# Editing a minibinder against 4-hydroxybenzoyl-CoA thioesterase

Target, an alphaproteobacterial 4-hydroxybenzoyl-CoA thioesterase: MLILHRTCLSEWIDFNGHMRDAYYVLLVSFANDQTMDELGMGPTYLKAQGRTLYNIDTRIRYMKEAHNGDPLRVEMRLIDADDKRLHLHSMIYHDDSNDALAVNESIMMHVNQNKGPASEAFPDNVAQLVAARRVRDGNHEPHHRVGAVGLMRK

Starting minibinder, 65 residues: RMVIMTKEEYLKVFLNSNRPYLSPDGKPVKAVKNLTPEELEEFIKEVESDYEKFKKIMEEAKKNQ

Modelled complex:
């Protein structure tokens, strides 16, 4: 499971003194980027091969407000995958109280930008890293789900 | 060509990661570089126990290609 630590910045705060909804998504996006890099699909992969992940479906459930200076933790799991898609699950916690602040689930698609763009299967080396991460992250089931998100298989 | 990672190569994927150690009960964990010798031994055992599941997944994927 990936763990990312961030502090709620003053520039993230709305007029009510709460972290704006967009910055919960930004935190998830940072965790997505680090996961892509760890799976061998970071900036070097894009530059060398014209391949990357597109976020094609996402749902977030907001559970509790965050405030200026709050210590935040993002916990991300790869909970499902097929030959070209990832199902990522993220929690945002307040790092001191351990309060659940939000839950996100996203579907990402492997894309070759040199083909128009078009979806395609992971290369073999990436597929092994995806399978390894899925096995490792599958050892602990998440307690919160967004519902109605997942890989539709025929 | 697809050559399925050996158990040693599989273990190195997780030992070279900056990802924190996962406790069995899901409590907050340390980065692998910060584990005590005892925590590291337990982490290695967990990763090695996962290898056969990983290998099975990759063998099934290879057959479907």
């Amino acid at each position: 499971m990936l763990i990312l630590h961030r502090t709620c910045l003053s520039e993230w705060i709305d007029f009510n003194g709460h972290m704006r909804d967009a910055y919960y998504v930004l935190l998830v996006s940072f965790a997505n980027d680090q996961t892509m890099d760890e799976l061998g699909m970071g900036p070097t992969y894009l530059k060398a091969q014209g391949r990357t992940l597109y976020n094609i479906d996402t749902r977030i459930r907001y559970m509790k407000e965050a405030h200026n200076g709050d210590p935040l933790r993002v916990e991300m799991r790869l909970i499902d995958a097929d030959d070209k898609r990832l199902h990522l699950h993220s929690m945002i916690y307040h790092d001191d109280s351990n309060d659940a602040l939000a839950v996100n689930e996203s579907i990402m698609m492997h894309v070759n930008q040199n083909k128009g763009p078009a979806s395609e299967a992971f290369p073999d080396n990436v597929a092994q890293l995806v399978a390894a991460r899925r096995v490792r992250d599958g050892n602990h089931e998440p307690h919160h789900r967004v519902g109605a998100v997942g890989l539709m298989r025929k | 060509r697809m050559v399925i990672m050996t158990k040693e190569e599989y273990l190195k994927v997780f030992l070279n990661s900056n990802r924190p150690y996962l406790s069995p009960d899901g409590k907050p964990v340390k980065a692998v570089k910060n584990l005590t010798p005892e925590e590291l031994e337990e982490f290695i055992k967990e990763v090695e126990s996962d290898y056969e599941k990983f290998k099975k997944i990759m063998e099934e994927a290879k057959k479907n290609q």

The site had two parts. A target helix running from D124 to N139 met the binder's N-terminal tail and both of its helices, offering a largely nonpolar patch around A132 and a positive charge at R136. Next to it, the target's N-terminus (M1, L2 and I3) and E38 met the long loop between the binder's helices.

All structures and binding effects here came from computation, not measurement. Each mutant was built from the best design so far and compared with it. Residues belong to the binder unless labelled as the target's.

## The face along the target helix

The first mutant was M2L+Y10F+V47L. In the tail, M2 lay against target D124, while Y10 in helix 1 covered target A132 and V47 in helix 2 just grazed target R136. Predicted affinity rose, and all three edits were carried forward. L2 added target Q128, F10 stayed on target A132, and L47 reached target R136 properly, although R19 left target L2. Closer nonpolar packing may explain the gain, but no edit was isolated.

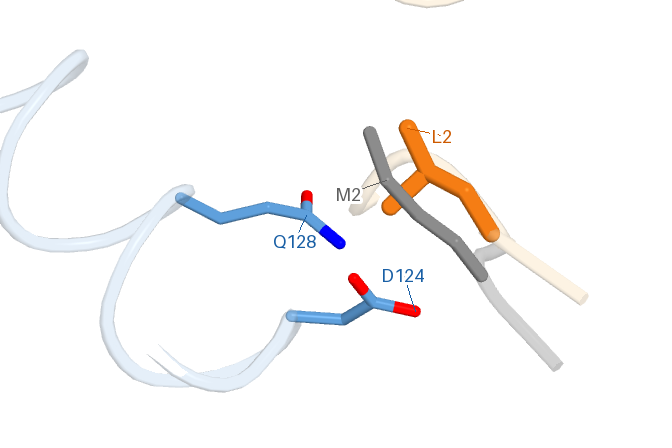
M2L beside target D124 and Q128, with the old side chain gray, the new one orange and target residues blue. Here and below, any dashes link polar atoms that lie close in one sampled model; only those that persist from model to model count as bonds in the text.

F43W+L47E+D50W changed three helix 2 residues that rested on target R136. D50 also formed a salt bridge with that arginine, touched target V135 and hydrogen-bonded to target N139. Computed binding went down sharply. The binder could no longer be placed reliably. Two bulky indoles may have crowded the arginine, and the new glutamate apparently could not compensate.

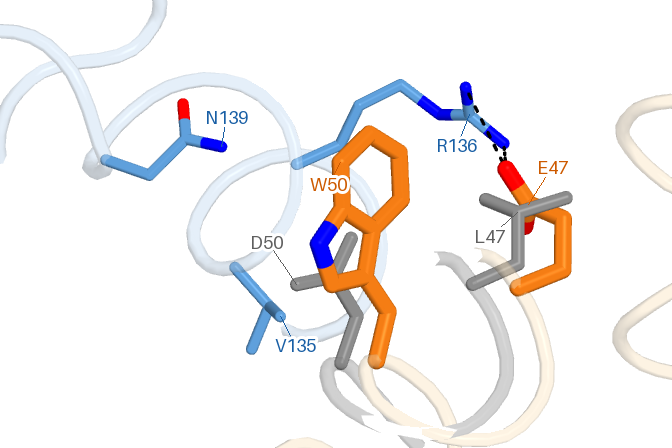
D50W and L47E with target V135, R136 and N139.

In L22F+D50S+I57W, the same aspartate changed along with loop residue L22, which touched target M1 and I3, and helix 2 residue I57, which brushed target V135. The set was computed to be strongly unfavorable. S50 kept only the hydrogen bond to target N139, and F22 left its partners to skim target R136. New contacts from W57 to target R134 and from E46 to target H140 probably could not repay the lost salt bridge and packing.

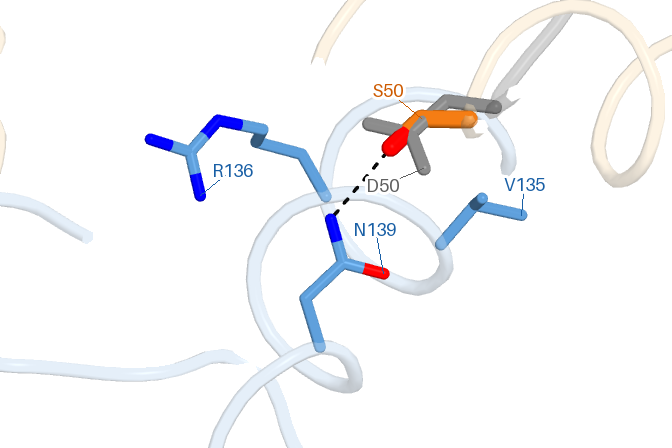
D50S beside target V135, R136 and N139.

## The tail, helix 1 and the connecting loop

L2Y+V3R altered the tail, where L2 touched target D124 and Q128, and the backbone of V3 hydrogen-bonded to that glutamine. Predicted affinity stayed about level, and neither edit was kept. Y2 touched only target D124, while R3 preserved the hydrogen bond. A bond made through the backbone plausibly left the side chain free to vary.

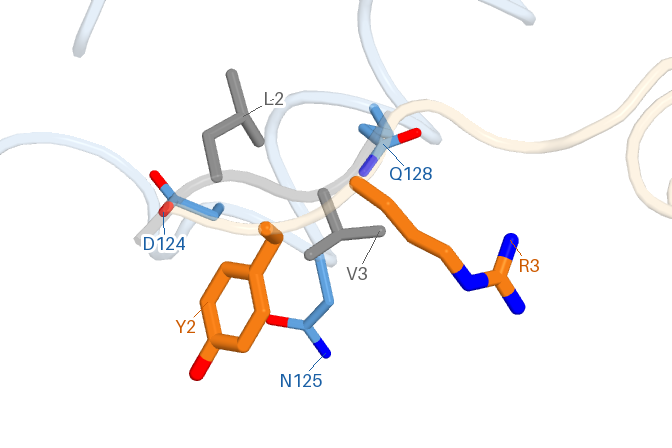
L2Y and V3R near target D124, N125 and Q128.

Next came R1V+F10Q. R1 had only fleeting contact with target D124, whereas F10 sat on target A132. Predicted affinity fell steeply. No dependable bound arrangement emerged. A polar amide is a poor partner for an alanine methyl group, so F10Q seemed the likelier cause, though it was not tested alone.

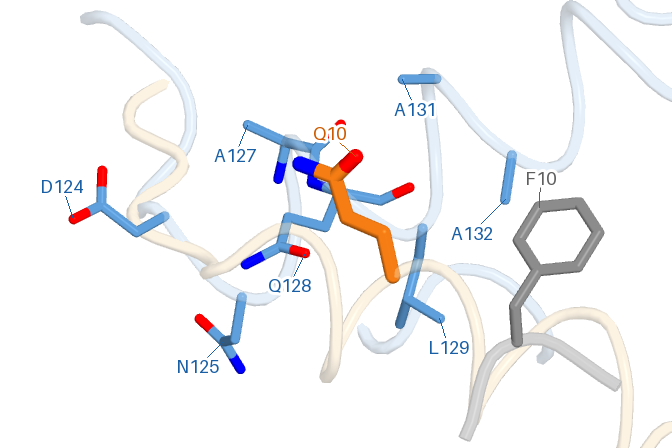
F10Q laid onto the earlier design's pose, with target residues including Q128, L129 and A132.

R1G+P20A paired that same lightly engaged arginine with loop residue P20, which leaned on target I3. Computed binding went up, and both edits were kept. G1 made no lasting contact, but A20 touched target M1 and I3 and formed a backbone-to-backbone hydrogen bond with the methionine. N18 gained a similar bond with target I3, which V29 no longer touched, and F14 reached target R133. Alanine has the backbone NH that proline lacks, which may have helped the loop pair with the target's N-terminus.

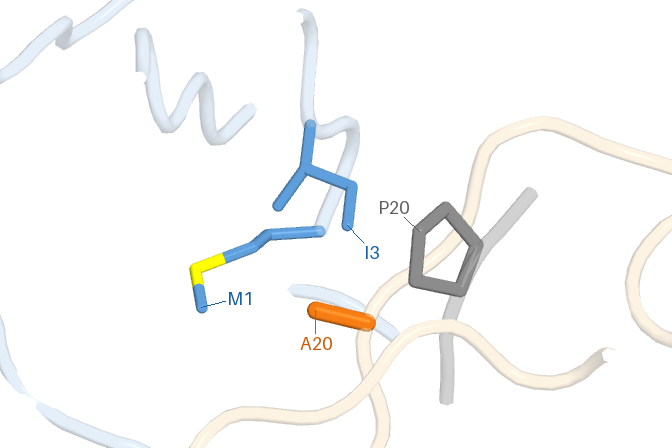
P20A next to target M1 and I3.

F10L+N18V replaced the ring on target A132 and the asparagine whose backbone now paired with target I3. This was computed to be highly unfavorable. The binder's position became uncertain. Leucine may have underfilled the ring's space, or β-branched valine may have resisted a loop shape that asparagine allowed.

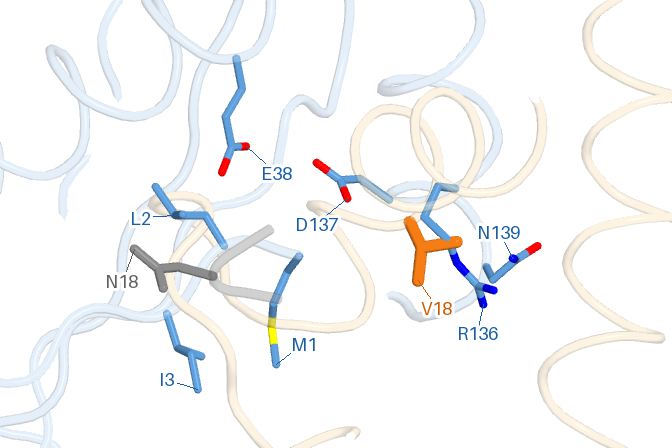
N18V laid onto the earlier design's pose, with target residues including M1, L2, I3 and E38.

## Around target A132 and R136

F14Y added a hydroxyl to the helix 1 ring that lay across target A132, R133 and R136. Predicted affinity fell a long way. Y14 retained only target R136, the loop lost its backbone bonds to target M1 and I3, and R19 stopped resting on target R133. Probably the hydroxyl found neither room nor a partner, displacing the ring and the loop with it.

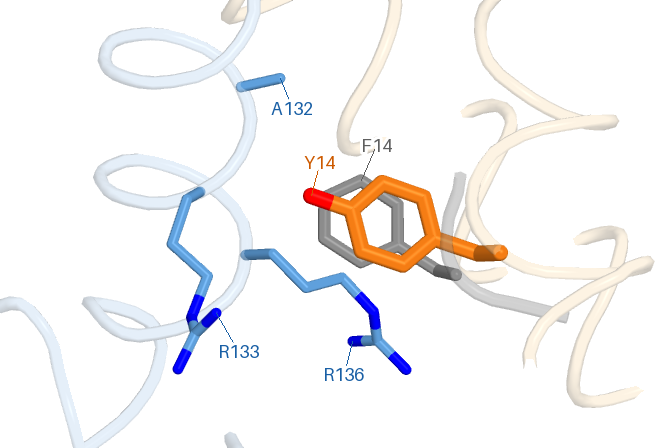
F14Y with target A132, R133 and R136.

On helix 2, F54T exchanged the ring covering target Q128, A131 and A132 for a short polar side chain. Computed binding went down drastically. There was no trustworthy complex to inspect. Because alanines project so little from a helix, covering them likely required more reach and nonpolar surface than threonine had.

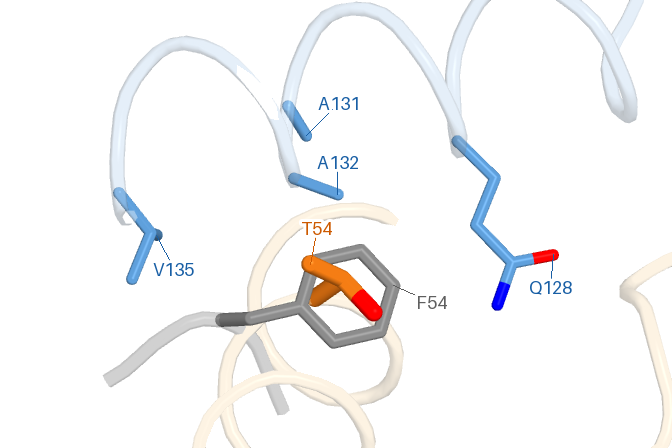
F54T facing target Q128, A131, A132 and V135.

L2M+L47Y changed two leucines, the first against target D124 and Q128 and the second against target R136. The pair was computed to be very unfavorable. M2 held both partners, but Y47 had no stable contact. S17 and R19 now met target R136, while F14 slipped off target A132 and R133, and N18 lost its backbone bond. The pattern suggested that tyrosine had disturbed the fit around the arginine.

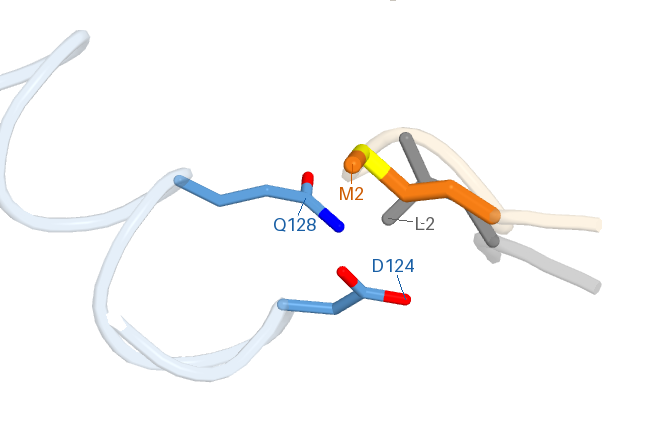
L2M beside target D124 and Q128.

F43H+L47F also centered on target R136, which F43 now only grazed and L47 lay against. A large fall in predicted affinity followed. Both new rings merely skimmed the arginine, E46 lost its salt bridge to it, and N18 lost its bond to target I3, though V29 regained contact there. A rigid ring at position 47 again seemed a poor substitute for leucine, although histidine could have contributed.

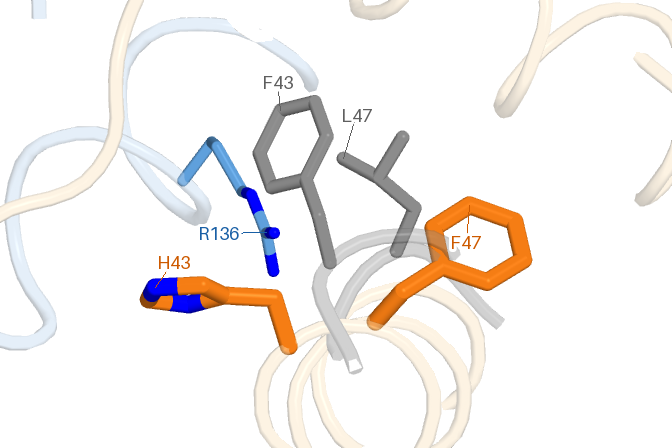
L47F and F43H around target R136.

F10Q+E46D+I57L involved the ring on target A132, a helix 2 salt bridge to target R136 and a marginal contact with target V135. Computed binding went far down. As with the earlier mutant containing F10Q, no convincing placement was found. Loss of the ring was the shared suspect, but the shorter acid may also have struggled to reach the arginine.

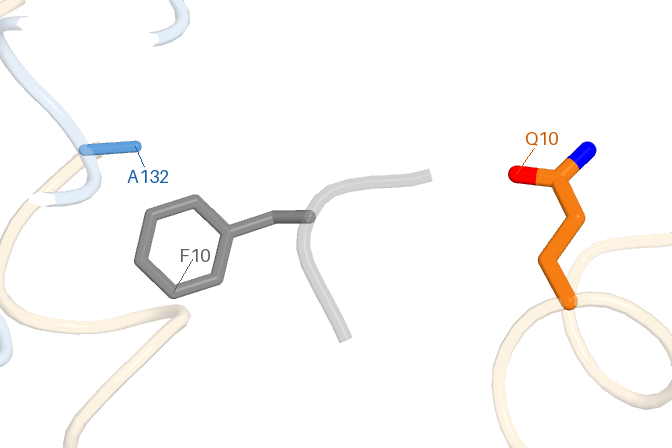
F10Q laid onto the earlier design's pose, next to target A132.

F14W enlarged the ring spanning target A132, R133 and R136. Predicted affinity fell, though less than with tyrosine. W14 kept all those partners, yet N18 lost its backbone bond to target I3. The indole apparently suited the surface chemically but nudged the neighboring loop out of line.

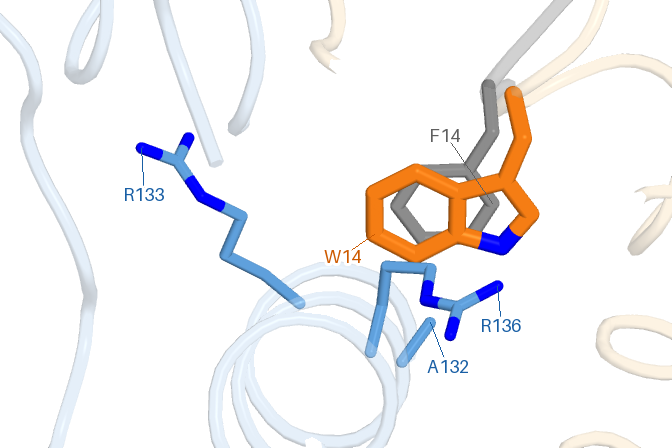
F14W with target A132, R133 and R136.

D50P put proline in place of the aspartate that engaged target V135, R136 and N139. It was computed to be severely unfavorable. The binding geometry could not be settled. Proline removed the charge and probably distorted helix 2 as well, so this was not a clean test of the salt bridge.

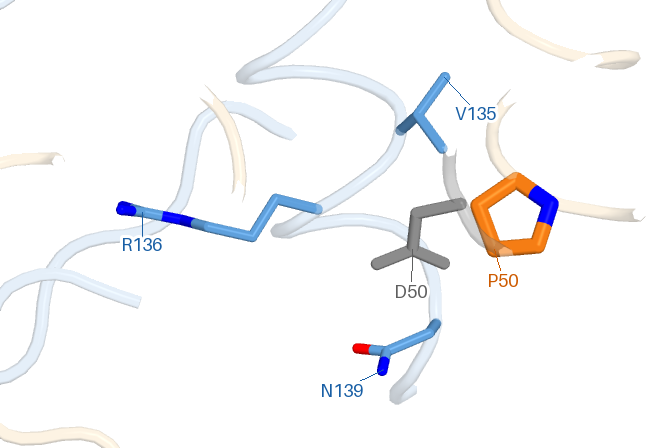
D50P near target V135, R136 and N139.

## The ends and middle of the target helix

L2A trimmed the tail leucine that touched target D124 and Q128. Computed binding hardly moved, and leucine stayed. A2 contacted only target D124, just as tyrosine had. With both small and large replacements tolerated, this position's contact with the glutamine seemed to matter little.

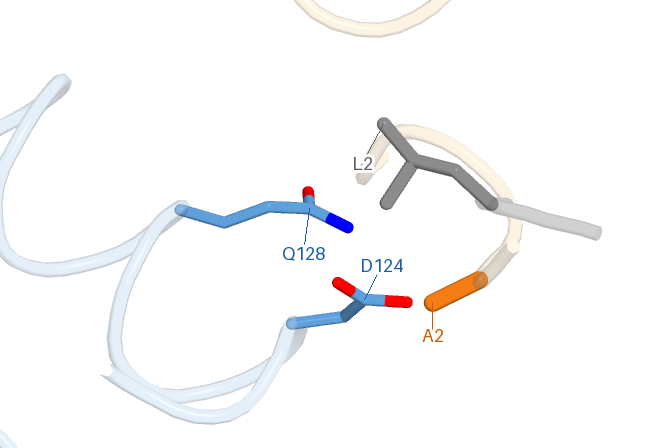
L2A beside target D124 and Q128.

Before L22F+D50S+F54Y, L22 touched target M1 and H140, D50 engaged target V135, R136 and N139, and F54 covered target Q128, A131 and A132. Predicted affinity fell heavily. Y54 preserved the ring's contacts, but F22 disengaged and S50 held only target N139. E46 gained target N139 and H140, while N18 lost its backbone bond. The resemblance to the earlier mutant containing L22F+D50S pointed toward that pair, leaving the effect of F54Y unknown.

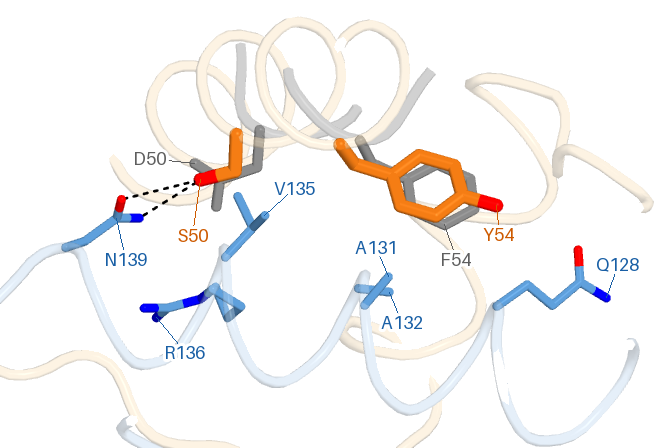
F54Y and D50S along target Q128, A131, A132, V135, R136 and N139.

F14H+S23T+Q65K changed the ring on target A132, R133 and R136, a loop serine that brushed target H140, and the unengaged C-terminal residue. Computed binding went down. H14 lost target R133 but hydrogen-bonded to the backbone of target A132, T23 had no steady partner, and K65 formed a salt bridge with target D124. Meanwhile R19 lost its salt bridge to target E38, and D50 and K53 lost packing on the target helix. The new polar bonds presumably fell short of offsetting those losses.

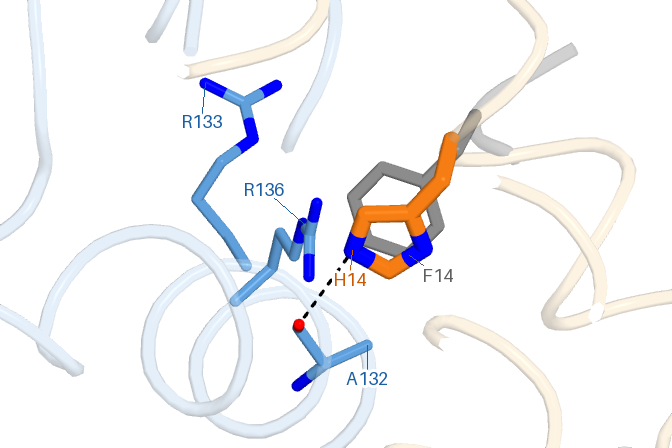
F14H with target A132, R133 and R136.

## Between target E38 and R133

R19F replaced a loop arginine that formed a salt bridge with target E38 but also pressed against the positively charged target R133. Predicted affinity rose, and the edit was retained. F19 nestled among target M1, L2, E38 and R133, while N18 gained contact with target Q34 and a hydrogen bond to target E38. Relief of charge repulsion and broader nonpolar packing likely outweighed the lost salt bridge.

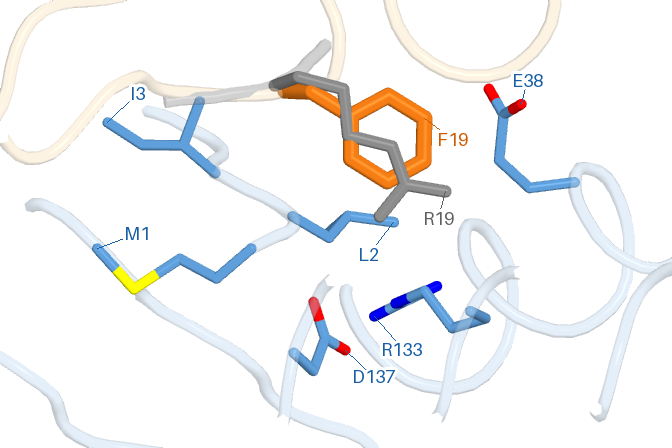
R19F among target residues including M1, L2, E38 and R133.

F14L+F19Y+K53G altered that newly placed ring, the ring on target A132, R133 and R136, and a helix 2 lysine resting on target V135. The combination was computed to be strongly unfavorable. L14 held only target R136, and G53 made no consistent contact. Y19 left target E38, reached target R136 and hydrogen-bonded to target R133 and D137. Reduced packing at position 14, a redirected loop ring and a helix loosened by glycine could each have contributed.

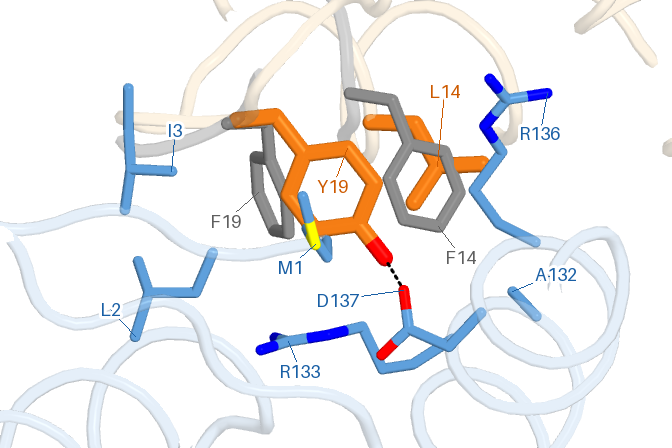
F19Y and F14L with target residues including M1, L2, A132, R133, R136 and D137.

## The interface as a whole

The best design overall carried R1G+M2L+Y10F+R19F+P20A+V47L, and its predicted affinity was far above that of the start.

Final sequence: GLVIMTKEEFLKVFLNSNFAYLSPDGKPVKAVKNLTPEELEEFIKELESDYEKFKKIMEEAKKNQ

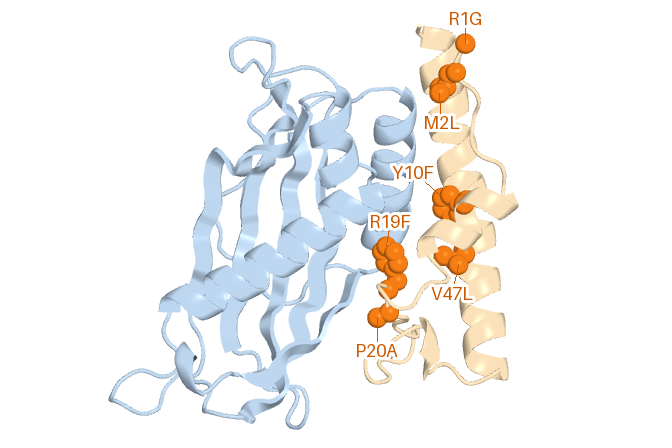
The whole final complex, with the target pale blue, the binder pale orange and side chains that differ from the start as orange spheres.

The predictions favored phenylalanines at positions 10, 14 and 54, clustered over target A132. The evidence was clearest at position 14, where tyrosine and tryptophan each lowered predicted affinity, and at position 54, where threonine did so. Around target R136, they favored the acids E46 and D50 with leucine at position 47. Mutants with a ring or an acid at position 47, or without D50, all fared poorly, though most carried other edits too.

In the loop, the predictions favored N18 and A20, whose backbones paired with the target's N-terminus, along with leucine at position 22. At position 19, they preferred a nonpolar ring to a positive charge beside target R133. The tail side chains at positions 2 and 3 appeared to leave room for choice. The main things to avoid were shrinking the central rings or making them polar, putting proline in helix 2, and adding bulk that pulled the loop off the target's N-terminal strand.